# A nanobody against a DUF2089 domain-containing protein

The target is a DUF2089 domain-containing protein from Planctomycetota, possibly just one domain of it. The site is largely helical and mixes charged side chains with hydrophobic patches.

Target sequence: MALHPLESLSVEDKEFVLRFVLASGSLKDVAQAYGVSYPTLRTRLDQLIARLNEIAAGRTPDPMAELIASMVDRGQLGTKEAMRLLTTHRQSLAQTKEEQRG

Starting nanobody: QVQLVESGGGSVQAGGSLRLSCAASGNLDRIRTFGWFRQAPGKEREGVAALRLLKASPYYADSVKGRFTVSLDNAKNTVYLQMNSLKPEDTALYYCAAPRRRGGYLPLGASQYGYWGQGTQVTVSA

Folding the sequences together gives this model.
């Protein structure tokens, strides 16, 4: 059974959605309440929209990174350990892409 | 509790480079974001760059994009801000910061941050 796209969001993205909705969709109110410039808030929103479009299209670009993040969210893994795993994972991906280019 | 100590500030000519360091200590297990902020005299504090530790891409203010790079040495618990092609407009007191709680949904918003360093001065001469 497929997850709703909002359920697939990171904790930080879910928090942003919550705050945006509680502000009745007002970018001005969110920017004012949290002391950020409008372009900064616009960039954050655009990144969220891009992520949601990927999820809606059925893409999970990095399942390992998502698993590691979820383990941190559940308290099963500390942030330092998660960073070590992510660094190794990303280095492995970069090496694989380099070999496929050739 | 988390302590943050910045270093590496100084004076440089326009076009020059500096690397700021932020040494983090204390209980870092729940820290997922580090931010760099700056405050010029007579201006409000503004977000410059943020590193979300579990995400691939950092956030940058438009004014520094392409010139500044934030990174982490996880073994040393040290966050860096590499500042290239410096301009006089970059002159400010630079702060390292981290959220107290689950913040980070607005990575360049200062209100998201509860742990702050003392600041290190960067001065860029024309």
């Amino acid at each position: 059974m497929a997850l709703h796209p909002l359920e697939s969001l990171s904790v930080e993205d879910k928090e942003f959605v919550l705050r945006f909705v509680l502000a009745s969709g007002s970018l001005k109110d969110v920017a004012q309440a949290y002391g950020v410039s409008y372009p900064t808030l616009r960039t954050r929103l655009d990144q969220l929209i891009a992520r949601l479009n990927e999820i809606a299209a059925g893409r999970t670009p990095d399942p390992m990174a998502e698993l590691i993040a979820s383990m941190v969210d559940r308290g099963q893994l500390g942030t330092k350990e998660a960073m070590r795993l992510l660094t190794t994972h990303r280095q492995s991906l970069a090496q694989t892409k380099e070999e496929q280019r050739g | 509790q988390v302590q943050l100590v910045e270093s590496g500030g100084g004076s440089v000519q326009a076009g020059g480079s500096l690397r700021l360091s932020c040494a983090a200590s204390g209980n870092l297990d729940r820290i997922r974001t580090f931010g760099w902020f700056r405050q010029a005299p007579g201006k409000e504090r503004e977000g410059v760059a943020a590193l979300r530790l579990l995400k691939a891409s950092p956030y940058y203010a438009d004014s520094v994009k392409g010139r500044f790079t934030v990174s982490l040495d996880n073994a040393k618990n040290t966050v860096y801000l590499q500042m290239n092609s410096l301009k006089p407009e970059d002159t400010a007191l630079y702060y390292c910061a981290a959220p107290r709680r689950r913040g980070g949904y607005l990575p360049l918003g200062a209100s998201q941050y509860g742990y702050w360093g003392q600041g290190t001065q960067v001065t860029v001469s024309a």

Numbering runs sequentially along each chain, without an antibody scheme. Every change is in the nanobody, and each variant is built on and compared with the reference, the best design so far. All structures and effects are computational predictions, judged at the interface rather than measured.

## D29N+L54P+Y59F

In CDR1, D29 hydrogen-bonds through its backbone to target T79 but sits near the like-charged target E81. In CDR2, L54 rests against target V72, M83 and L86, while Y59 lies on target R44 and Q47, hydrogen-bonding to the latter.

Predicted binding is much stronger, and this variant becomes the reference. N29 keeps the backbone bonds without the charge conflict, P54 settles against target A69, V72, A82 and L86, and F59 keeps the packing without the hydrogen bond. Binder K55 gains contacts with target E66, A69 and R90. Less repulsion and a snugger CDR2 are plausible reasons, but no single change can take the credit.

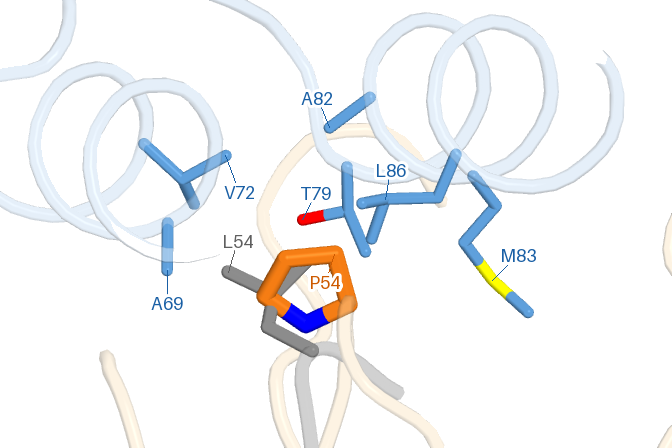
L54P among target A69, V72, A82, M83 and L86, with the old side chain gray, the new one orange and target residues blue. Each close-up shows one of several predicted models, with close polar atoms joined by dashes; the discussion ignores those that don't recur across predictions.

## R32L

R32, in CDR1, forms salt bridges with target E12 and D73 and leans on target V72. Leucine here is predicted to weaken binding. It only grazes target E12, V72 and T79, and binder R52 loses its packing against E12. The missing charge may contribute, though this change cannot separate that from the effect of leucine's shape.

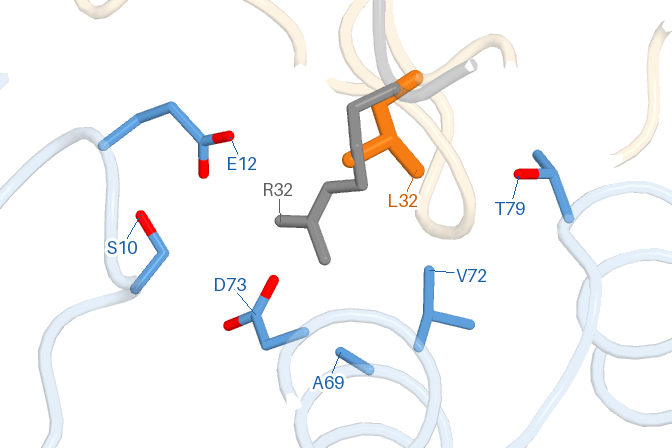
R32L beside target E12, V72, D73 and T79.

## I31Q+L53V+R102H

The backbone of I31 in CDR1 bonds to target T79, and L53 in CDR2 covers target T79 and M83. R102 in CDR3 touches target V11 and D73, bonding to the D73 backbone.

The variant comes out far behind in the prediction, with no reliable placement on the target. Shorter side chains at 53 and 102 may fail to reach their partners, but with all three loops altered the cause stays open.

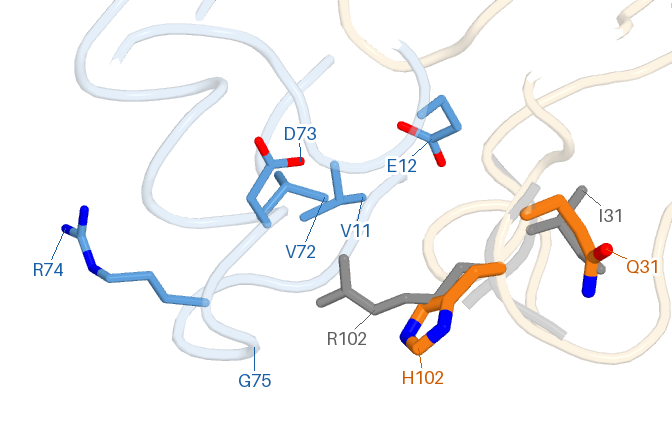
R102H and I31Q overlaid on the reference pose, near target V11, E12, V72 and D73.

## I31H+Y105D+L106Y

I31 offers its backbone to target T79. In CDR3, Y105 nestles among target E12, E15, F16, R19 and Y34, hydrogen-bonding to Y34 and, through its backbone, to R44. L106 lies against target F16 and Y34.

Predicted binding is far weaker, and no trustworthy pose emerges. Aspartate would remove a well-packed ring and bring negative charge near the target's glutamates, a likely penalty, though the other changes may add to it.

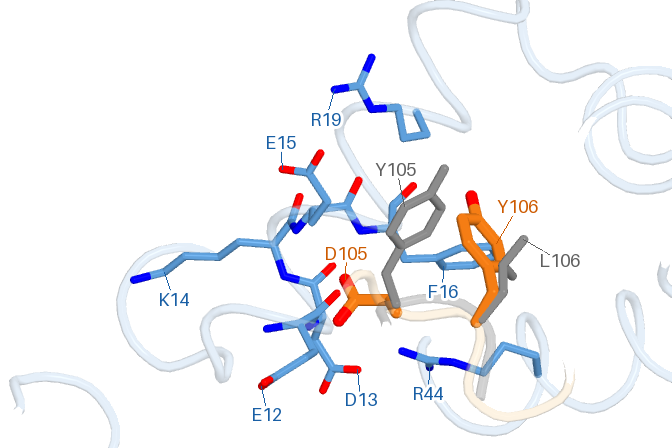
Y105D and L106Y overlaid on the reference pose, near target E12, E15, F16, R19 and R44.

## G103V

G103, in CDR3, only brushes target E12. With valine, the nanobody is predicted to bind more weakly. V103 adds no real contact, and its neighbors rearrange: the salt bridge to target E12 passes from binder R32 to R52, Y105 trades target E15 for D13, and F59 leaves target Q47. The loop may need a backbone shape that glycine adopts more easily.

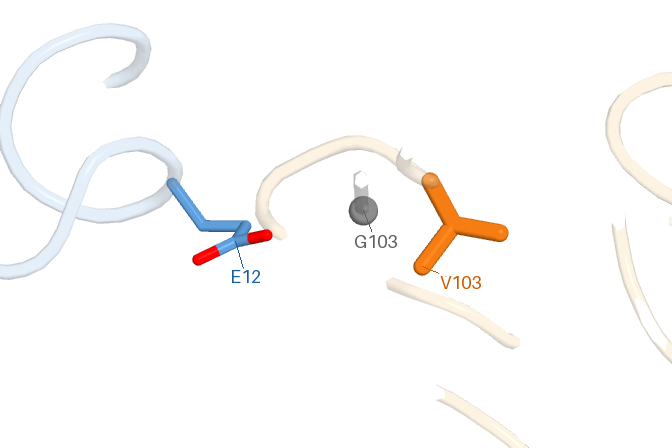
G103V beside target E12.

## L28G+K55G+G109V

L28 in CDR1 skims target T79 and K80, and G109 in CDR3 skims target V36. K55 in CDR2 pairs with target E66, touches A69 and bonds through its backbone to R90.

Together these changes are predicted to weaken binding sharply, leaving the pose uncertain. The E66 salt bridge is no longer possible, but the new glycines could also loosen their loops, and this variant cannot distinguish those effects.

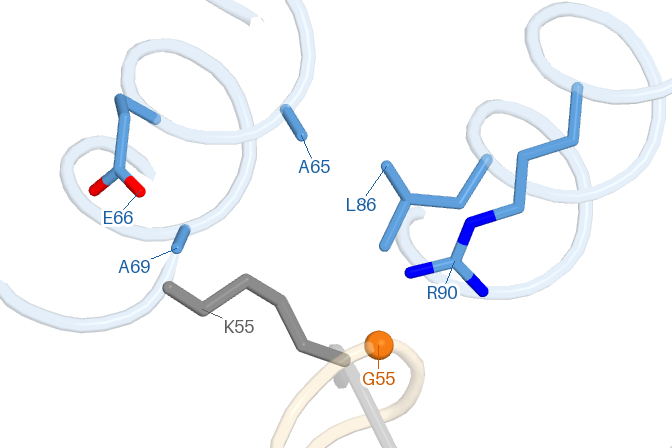
K55G overlaid on the reference pose, near target E66, A69 and R90.

## R30S+P54Y+G109Y

R30 in CDR1 and G109 make only glancing contact, with target T79 and V36 respectively. P54 sits in the hydrophobic patch of target A69, V72, A82 and L86.

This combination falls far behind in the prediction and has no dependable pose. Tyrosine may be too large for the space proline fills, although it is not tested alone.

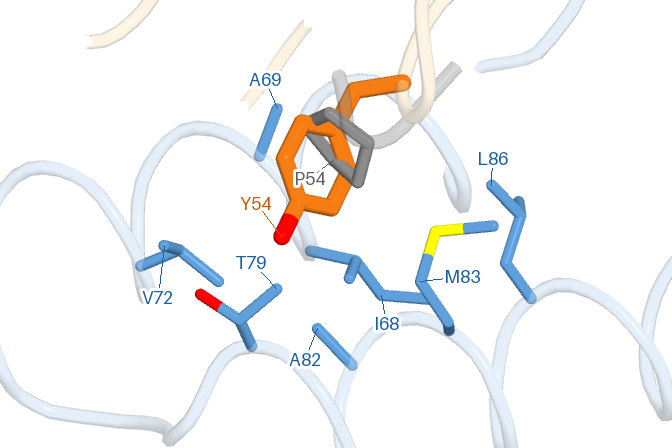
P54Y among target A69, V72, A82 and L86.

## R30K+R32L+L106R

R30 grazes target T79, R32 pairs with target E12 and D73, and L106 lies on target F16 and Y34. Predicted binding is much weaker. The nanobody shifts, with CDR2 picking up target N53, E54 and R59. K30 and L32 touch the target only lightly, and R106 finds no stable partner. R32L is already unfavorable alone, and putting a charge against the aromatic patch probably compounds it.

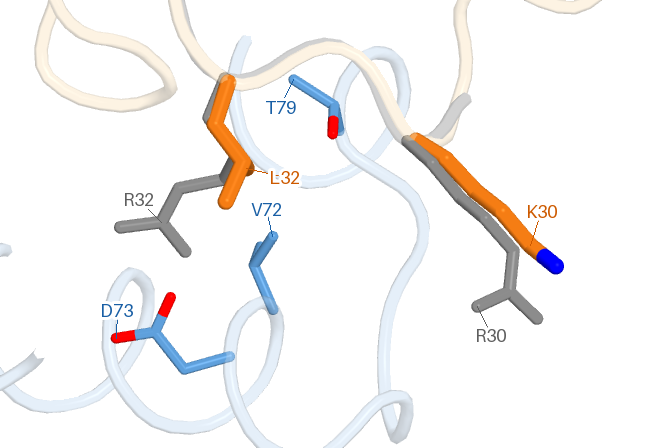
R32L and R30K near target V72, D73 and T79, with the old binder overlaid on the new pose.

## L28G

L28 has only marginal contact with target T79 and K80. Glycine alone is predicted to weaken binding greatly, and the nanobody can no longer be placed with confidence. The contacts do not explain this; leucine may instead support the shape of CDR1. This change could by itself account for the L28G+K55G+G109V result, which therefore says little about K55 or G109.

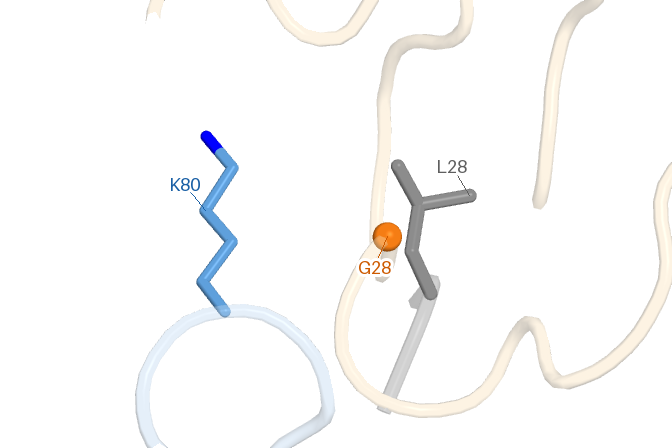
L28G beside target K80.

## G104P

G104, just before Y105 in CDR3, brushes target E12. Proline comes out ahead in the prediction and joins the reference. It touches E12 just as lightly, and binder R102 loses its hold on target D73, while the G103 backbone now bonds to E12. Since proline adds no packing itself, it may help by stiffening the loop in a shape suited to the site.

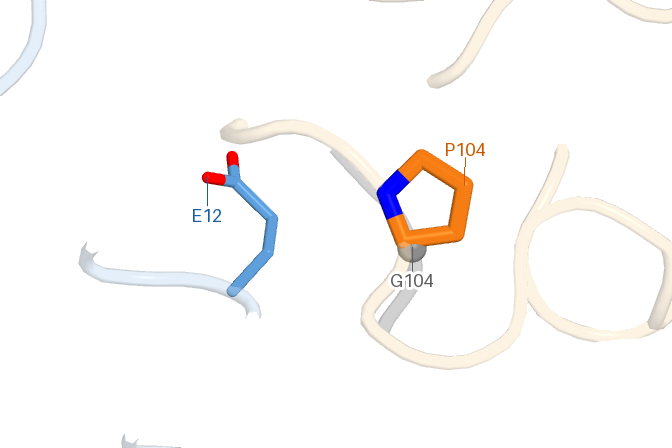
G104P beside target E12.

## P99S+G103N+A110P

P99 and A110, both in CDR3, have no lasting contact with the target, while the G103 backbone bonds to target E12. The variant is predicted to bind far more weakly, with no credible pose. Moving a proline and replacing a glycine all alter backbone preferences, so a distorted CDR3 is a reasonable guess.

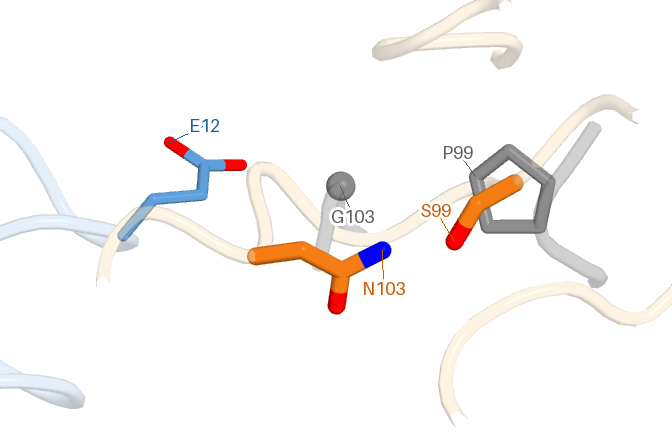
G103N and P99S overlaid on the reference pose, near target E12.

## F59P+Y105F+L108Y

F59 lies across target R44 and Q47, Y105 fills its niche and bonds to target Y34, and L108 in CDR3 rests on target T40.

Predicted binding is far weaker, and the placement is unreliable. Phenylalanine cannot make the hydroxyl bond to Y34, and proline at 59 removes both a ring and a backbone NH. Either could matter, as could the added bulk at 108.

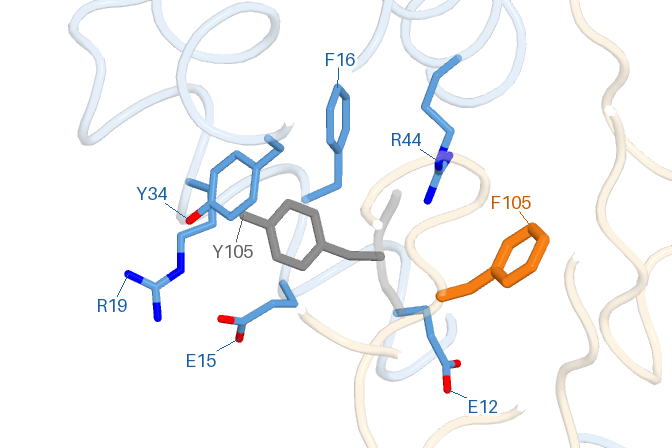
Y105F overlaid on the reference pose, among target E12, E15, F16, R19 and Y34.

## L108T+G109L+A110E

Along this stretch of CDR3, L108 contacts target T40, G109 skims target Y34 and V36, and A110 has no regular partner. The variant ends up far behind in the prediction.

L109 does pack against Y34 and V36, but T108 hardly reaches T40 and E110 adds no contact. Binder F59 loses target R44 and Q47, and framework D62 loses target P39. The new packing seems to come at the expense of the neighboring interface.

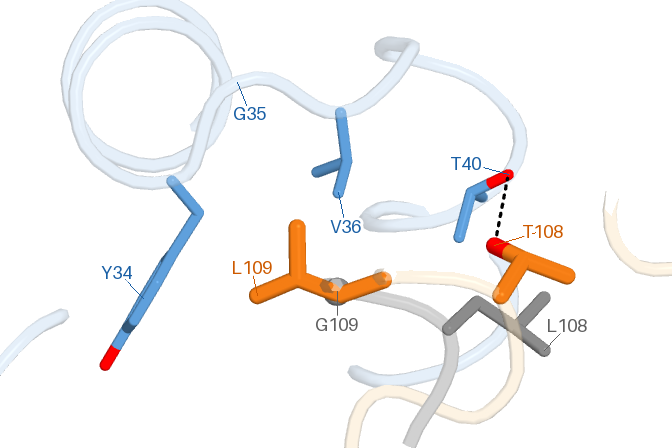
G109L and L108T near target Y34, V36 and T40.

## N29D+R52G+G103L

N29 now touches target G78 and hydrogen-bonds with T79, K80 and E81. R52 in CDR2 forms a salt bridge with target E12, though it lies near the like-charged target R44. G103 also bonds to E12.

These changes are predicted to weaken binding severely, and no convincing pose remains. Aspartate would restore the conflict with E81, but the starting design docks despite it, so disruption around E12 probably contributes.

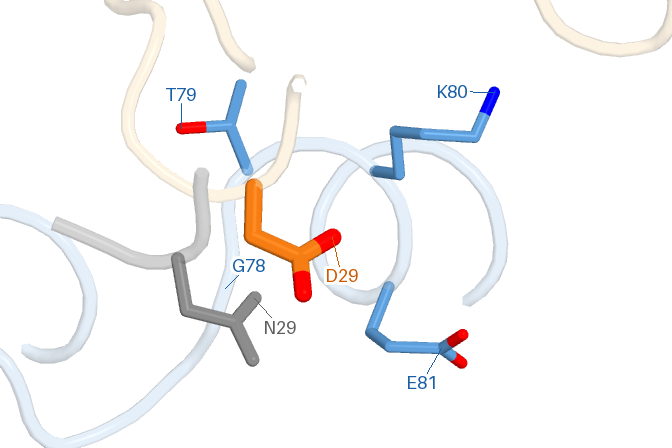
N29D beside target G78, T79, K80 and E81.

## S57E

S57, in CDR2, makes no consistent contact with the target. Predicted binding is essentially unchanged, and the reference keeps serine. Glutamate finds no partner either, as expected for a position away from the interface. Elsewhere, binder R52 gains a salt bridge with target D13 and R32 slips off target V72.

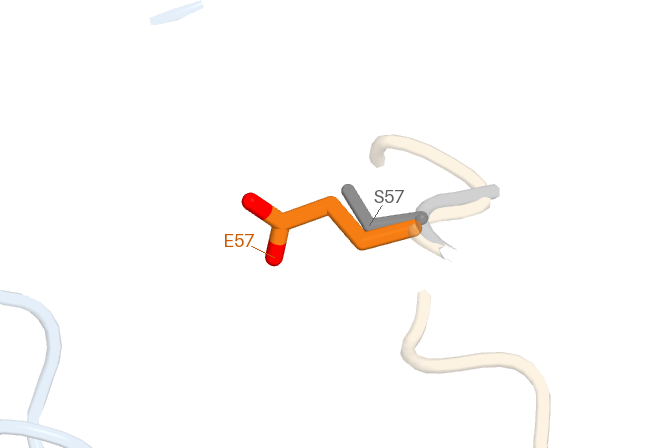
S57E, with no target residue close enough to be drawn.

## R32V

R32 still pairs with target E12 and D73 and leans on V72. Valine comes out about level in the prediction and is not carried forward. It only grazes target E12, V72 and T79, so the salt bridges appear dispensable here. The contacts do not explain why leucine fares worse; side-chain shape may matter, or G104P, absent from that earlier comparison.

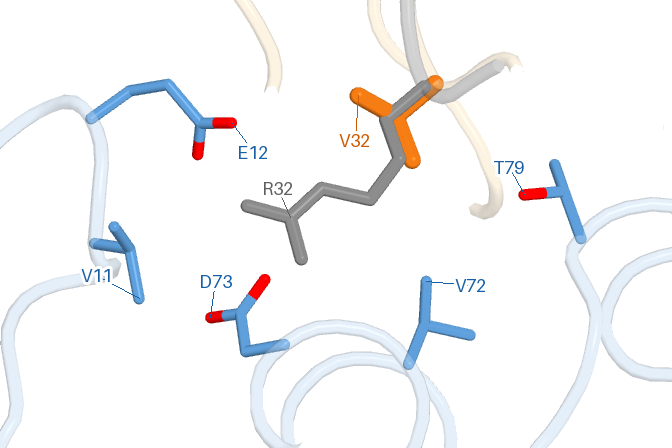
R32V near target E12, V72, D73 and T79.

## R102V+G103N+P107D

Within CDR3, R102 lightly touches target V11, G103 bonds to target E12, and P107 skims target R44. The variant is predicted to bind much more weakly and has no well-defined pose. Little side-chain contact is at stake, which points toward loop conformation. Every replacement of G103 accompanies weaker predicted binding, although only valine is tested alone.

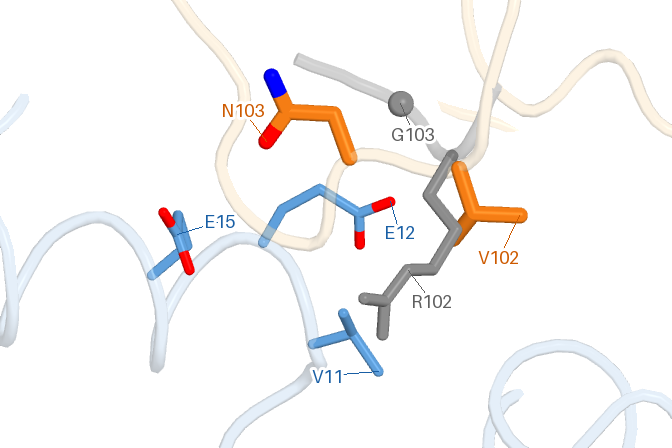
R102V and G103N overlaid on the reference pose, near target V11, E12 and E15.

## I31L+Y105W+L108R

The I31 backbone bonds to target T79, Y105 sits among target E12, E15, F16, R19 and Y34, and L108 rests on target T40. Predicted binding is far weaker.

L31 keeps its backbone bond, and R108 reaches target T40 and T43. W105 retains the backbone bond to target R44 but leaves the tyrosine's niche for Q47, while binder R32 and R52 lose contacts with target E12. The larger ring probably does not fit, though the other changes may share responsibility.

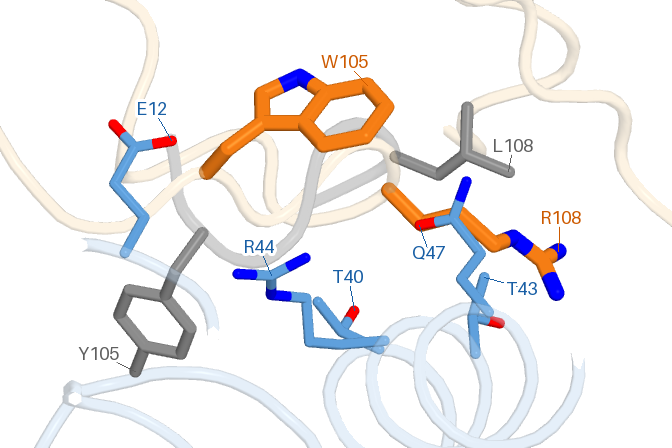
Y105W and L108R near target E12, T40, T43, R44 and Q47, with the old binder overlaid on the new pose.

## What this target wants from a binder

The best design carries D29N+L54P+Y59F+G104P. It is predicted to bind much more tightly than the starting nanobody, with moderate confidence in the modelled interface.

Final nanobody: QVQLVESGGGSVQAGGSLRLSCAASGNLNRIRTFGWFRQAPGKEREGVAALRLPKASPFYADSVKGRFTVSLDNAKNTVYLQMNSLKPEDTALYYCAAPRRRGPYLPLGASQYGYWGQGTQVTVSA

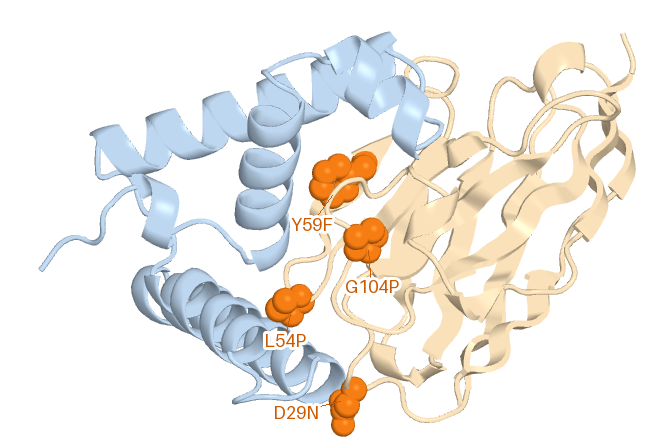
The final complex, with the target pale blue, the binder pale orange and the side chains changed from the start as orange spheres.

The predictions favor a neutral hydrogen-bonding side chain at binder position 29, facing target G78 to E81, with framework N74 and N77 bonding to target K80. In CDR2 they favor leucine at 53 and compact proline at 54 against the hydrophobic helical surface, and an aromatic ring at 59 over target R44 and Q47. Binder R52 and K55 complement target E12 and E66. In CDR3, tyrosine at 105 and leucine at 106 cover the patch around target F16 and Y34, with leucine at 108 on target T40. These preferences rest on modelled contacts and combined changes.

Single changes give firmer support to L28, G103 and P104, which pack little against the target and probably shape the loops. Position 57 tolerates glutamate, and position 32 tolerates valine in the final background. The predictions argue against glycine at 28, leucine at 32 and replacing G103, and more tentatively against bulk at 54 or 109, charge at 106, and any of the tested substitutes for Y105.